Engineer: The binder covers a mostly helical patch of Legionella IMP dehydrogenase, where hydrophobic side chains lie among charged ones.

The target sequence is MEIKEAMTENPTYCHPDSTLRELAKVMKSLDTGVIPIGDGEKLHGIVTDRDITLSLAEEAHPDQTKARDIMHKGVYYCYEEDTIEKAAQDMSKLQVRRLIVLDNEKNKKMVGILSIGDIARATHDKQTCGKVINQVSEERQSAH

The starting minibinder is MSEEEREYRRKRRKIILDMIEILIEFFANGGKSEEDYREFYRKLKELDEKYQGELREIIEKYGDNPELLKRELIFYFVLN

How do they meet?

Analyst: Binder helix 1 runs from the target's D31 and K28 past D49 to L56 and P62, while helix 4 rests on the target's T53, L54 and A57. All structures and effects of changes here are inferred by computation, not measured. Each round is compared with the template, the best design so far, and only improvements carry forward.

Engineer: Does binding survive D18E+I20V intact?

Analyst: No, predicted binding weakens sharply. In helix 1, D18 pairs with target K28, and I20 packs against target D49 and I52. The variant has no reliable pose, so neither the longer acid nor the smaller hydrophobe can be singled out.

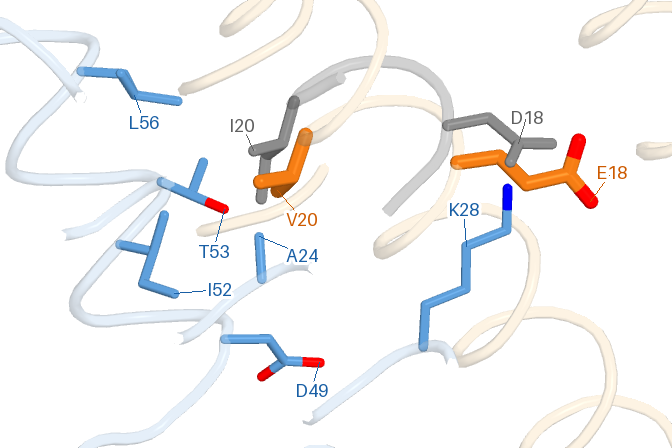
D18E+I20V near target K28, D49 and I52, with old side chains gray, new ones orange and target residues blue. Dashes in these pictures mark polar contacts in a single prediction; the discussion ignores those that don't recur across predictions.

Engineer: I only have budget for improvements. Does I20A+I74Q qualify?

Analyst: It doesn't; predicted binding falls steeply, with no dependable pose. Alanine shortens I20, and glutamine puts a polar group where helix 4's I74 covers target T53 and A57, plausibly weakening both helices' packing.

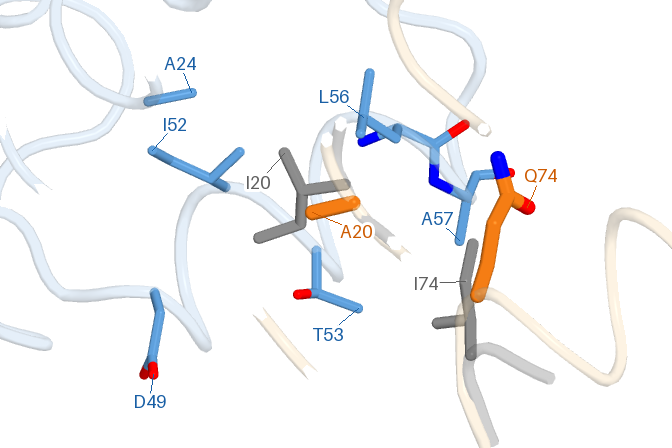
I20A+I74Q laid onto the earlier pose, near target D49, I52, T53 and A57.

Engineer: Does R13S+D18E outperform the template?

Analyst: No, it is predicted to underperform. Helix 1's R13 packs on target D31 and T32, holding D31 by a salt bridge and a backbone hydrogen bond. Serine keeps none of this, and E18 loses target K28. A new bridge from binder K14 to D31 apparently cannot compensate.

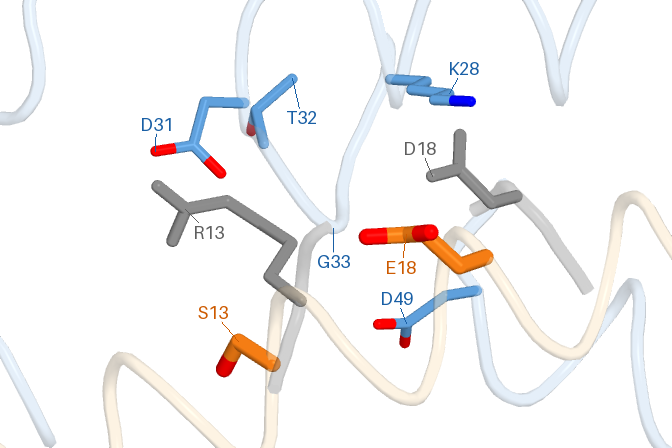
R13S+D18E near target K28, D31 and T32.

Engineer: Is I16K+K70F better, worse or the same?

Analyst: Better, in the prediction, so it becomes the template. Helix 1's K16 keeps isoleucine's packing against target D49 and adds a salt bridge, a plausible source of the gain. Helix 4's F70 only grazes target L56. Binder E67 also loses its unfavorable proximity to target E59, though I20 leaves target I52.

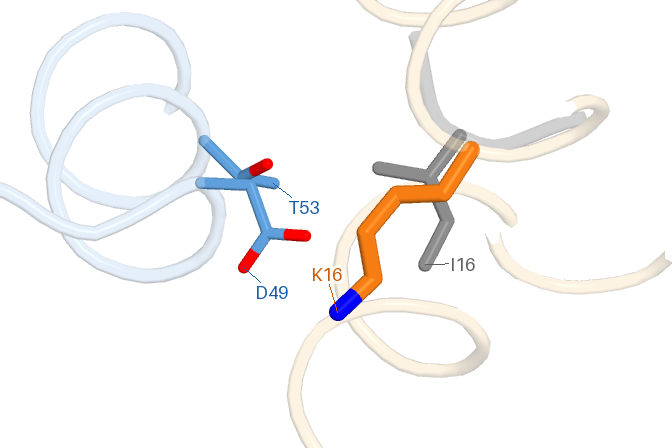
I16K near target D49 and T53.

Engineer: Suppose K14R+E57D were present. Would the binder be poorer?

Analyst: No, it is predicted to be better, and both changes carry forward. Helix 1's K14 only brushes target D31, whereas the longer arginine packs against it and forms a salt bridge. That likely helps, although helix 3's position 57, with no stable target contact either way, changes too.

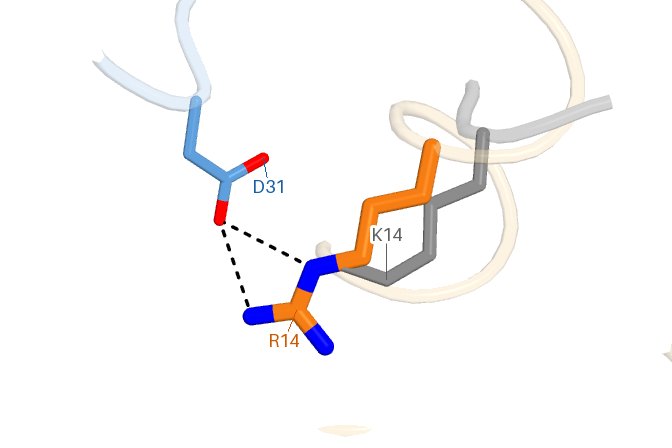
K14R beside target D31.

Engineer: Does binding withstand I24R+E25D?

Analyst: No, modelled binding weakens and the pose shifts. Helix 1's I24 nestles among target R21, L56 and P62, but arginine pairs with target E59 instead. Shortening binder E25 also loses its bridge to target R21.

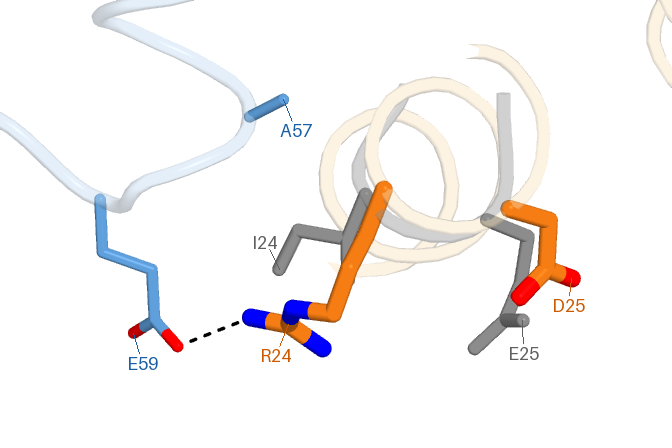
I24R+E25D near target A57 and E59, with the old binder laid onto the new pose.

Engineer: Does R13D+K32Y earn a place in the budget?

Analyst: It doesn't; expected binding drops greatly. Aspartate loses R13's contacts and may be repelled by target D31. In a binder loop, Y32 still packs on target E59 but trades lysine's salt bridge for a hydrogen bond.

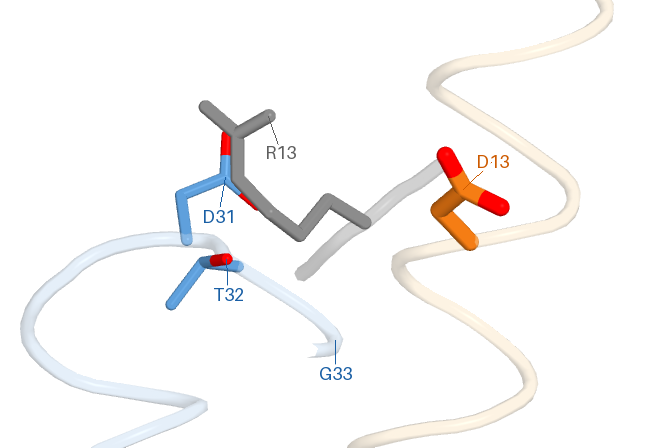
R13D near target D31, T32 and G33.

Engineer: Does D18Y+E21D beat the template?

Analyst: No, it is predicted to do far worse. Both helix 1 acids bridge to target K28. The shorter D21 keeps its bridge, but Y18 offers only packing. Binder F27 and K32 also lose contacts around target L56 and E59, suggesting the disturbance spreads.

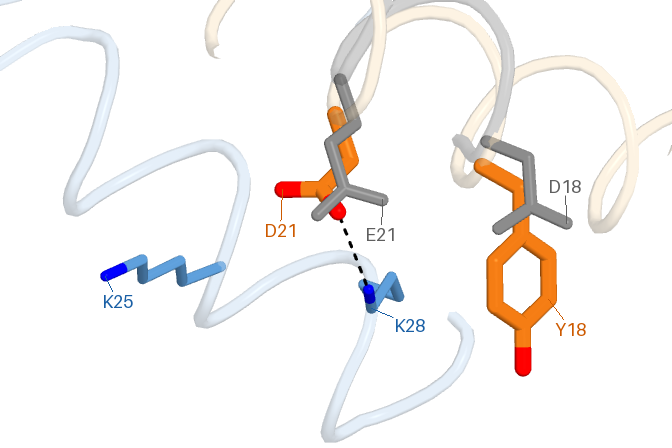
D18Y+E21D near target K25 and K28.

Engineer: Is M1W+I24Y better, worse or unchanged?

Analyst: Much worse, by prediction, with no trustworthy pose. Tyrosine may be too bulky for I24's niche by target L56 and P62, though tryptophan also replaces the terminal M1, which touches target R121.

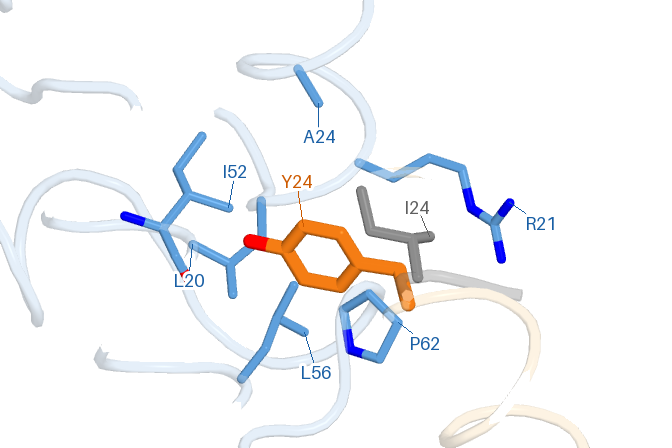
I24Y laid onto the earlier pose, near target R21, L56 and P62.

Engineer: Would L17E+L23F make a poorer binder?

Analyst: Yes, a far poorer one in the prediction, and no convincing pose emerges. These helix 1 leucines cover target M27 and L56 respectively. A charge against the methionine or a rigid ring against the leucine could spoil the fit.

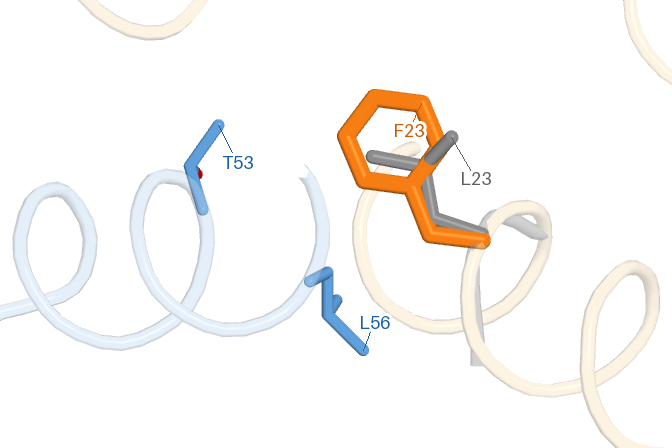
L23F laid onto the earlier pose, near target T53 and L56.

Engineer: Does binding survive R9M+L79M?

Analyst: Yes, predicted binding is about unchanged, so the template stays. Helix 1's R9 sits near the like-charged target R121, and helix 4's L79 skims target R50. Neither methionine makes lasting contact, and removing the apparent repulsion brings no evident gain.

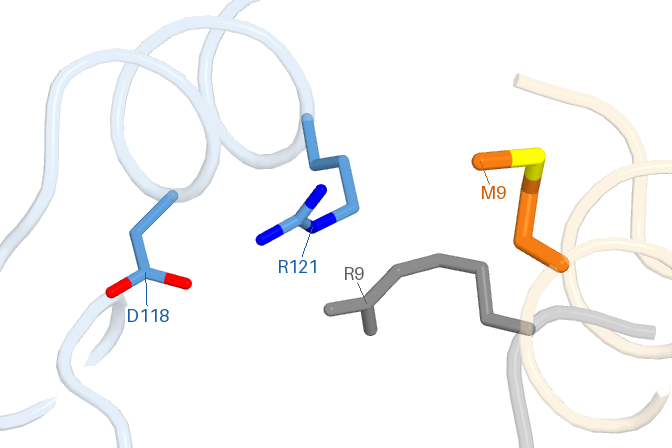
R9M near target D118 and R121.

Engineer: Is R10Y+L79D worth the budget?

Analyst: It isn't; computed binding goes down. Helix 1's position 10 has no consistent target contact before or after, and D79 loses only a glancing touch on target R50. The contacts don't explain this decline.

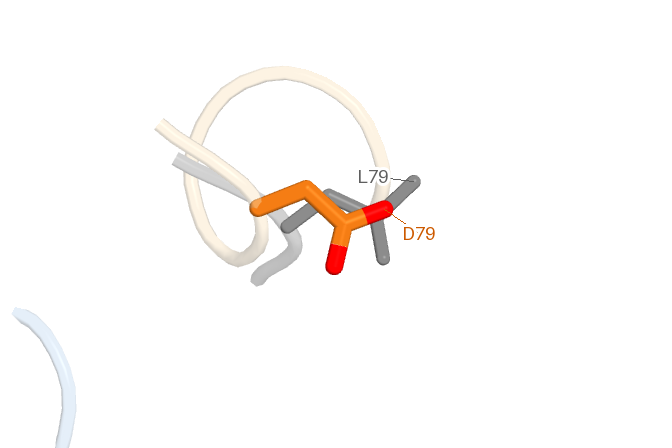
L79D with the old binder laid onto the new pose and no target residue close enough to draw.

Engineer: Does M1Q+R14H outperform the template?

Analyst: No, they are predicted to perform alike. Q1 lets go of target R121, H14 replaces the salt bridge to target D31 with a hydrogen bond, and binder F77 gains packing on target T53. Arginine therefore seems replaceable at 14.

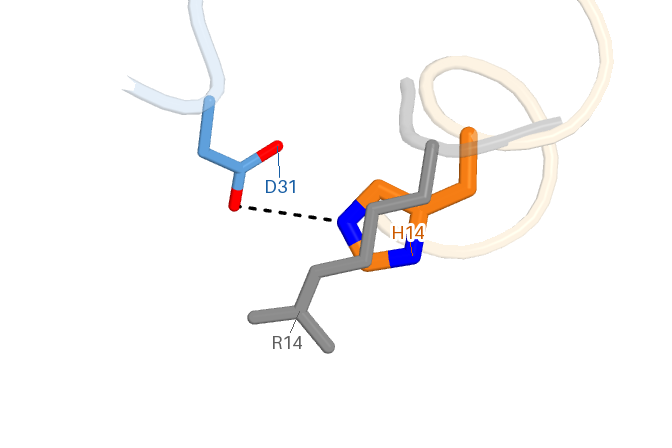
R14H beside target D31.

Engineer: Is M19A+F27V better, worse or the same?

Analyst: Better, as modelled, making it the new template. In helix 1, position 19 stays off the target, while V27 keeps phenylalanine's packing on target L56 and E59 and adds P62. Binder A28 also meets P62, and R71 hydrogen bonds to target A57's backbone, though V78 loses its bond to target R50. The smaller side chains may allow closer seating.

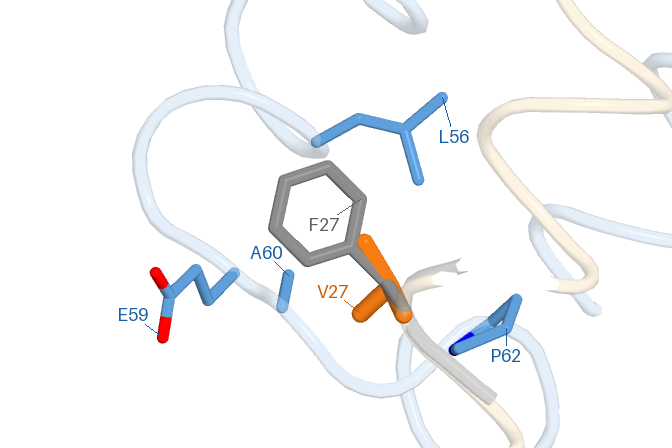
F27V near target L56, E59 and P62.

Engineer: Suppose R6K+L23Y were present. Would binding suffer?

Analyst: Yes, severely, according to the prediction. Helix 1's K6 loses only arginine's faint touch on target H124. Y23 still contacts target L56, but binder V27 loses L56, and I20 shifts from target D49 to T53. The ring may displace its neighbors, consistent with the earlier L23F variant.

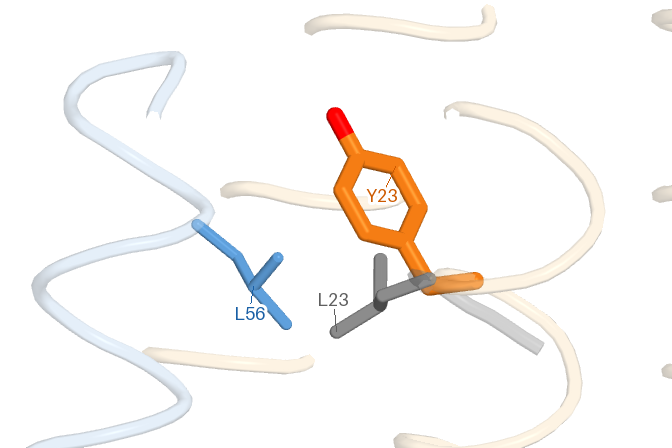
L23Y beside target L56.

Engineer: Does binding come through R13S+I24Q intact?

Analyst: No, predicted binding weakens greatly and the pose changes. Serine again loses the hold on target D31 and T32. The polar Q24 leaves isoleucine's site among target L20, R21, L56 and P62 and touches A57 instead.

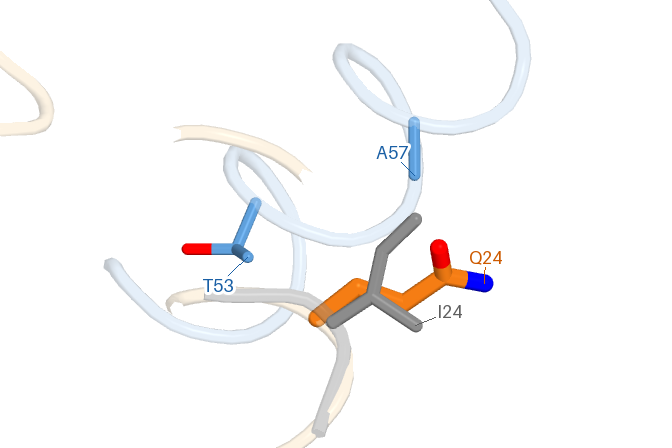
I24Q near target T53 and A57, with the old binder laid onto the new pose.

Engineer: Which design is best overall?

Analyst: The one carrying K14R+I16K+M19A+F27V+E57D+K70F. Its predicted binding is far better than the start's, with a confidently modelled interface.

Its sequence is MSEEEREYRRKRRRIKLDAIEILIEFVANGGKSEEDYREFYRKLKELDEKYQGELRDIIEKYGDNPELLFRELIFYFVLN

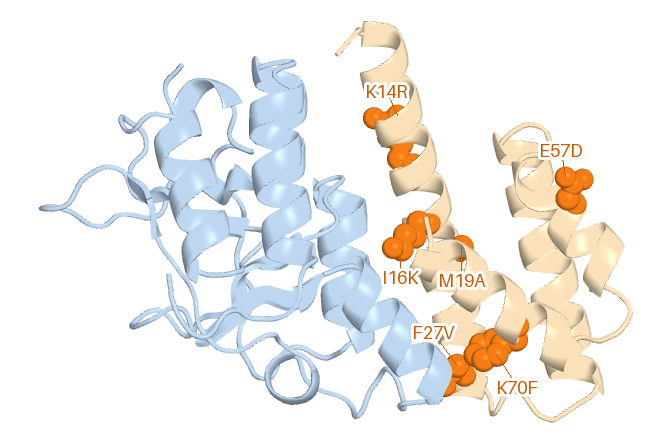
The final complex, with the target pale blue, the binder pale orange and side chains differing from the start as orange spheres.

Engineer: What does this target want from a binder?

Analyst: The predictions favor aliphatic packing flanked by complementary charges, though paired changes leave individual contributions uncertain. Binder L17 covers target M27, I20 lies against D49, and L23, I24 and V27 cover the patch around target L56 and P62. On helix 4, I74 and V78 cover target T53, L54 and A57.

Around that core, they favor R13 and a hydrogen bond donor at 14 for target D31, K16 for target D49, D18 and E21 for target K28, and E25 for target R21. They disfavor variants that remove R13, replace D18, shrink I20, put rings at 23 or 24, or bring polar or charged side chains to 17, 24 or 74.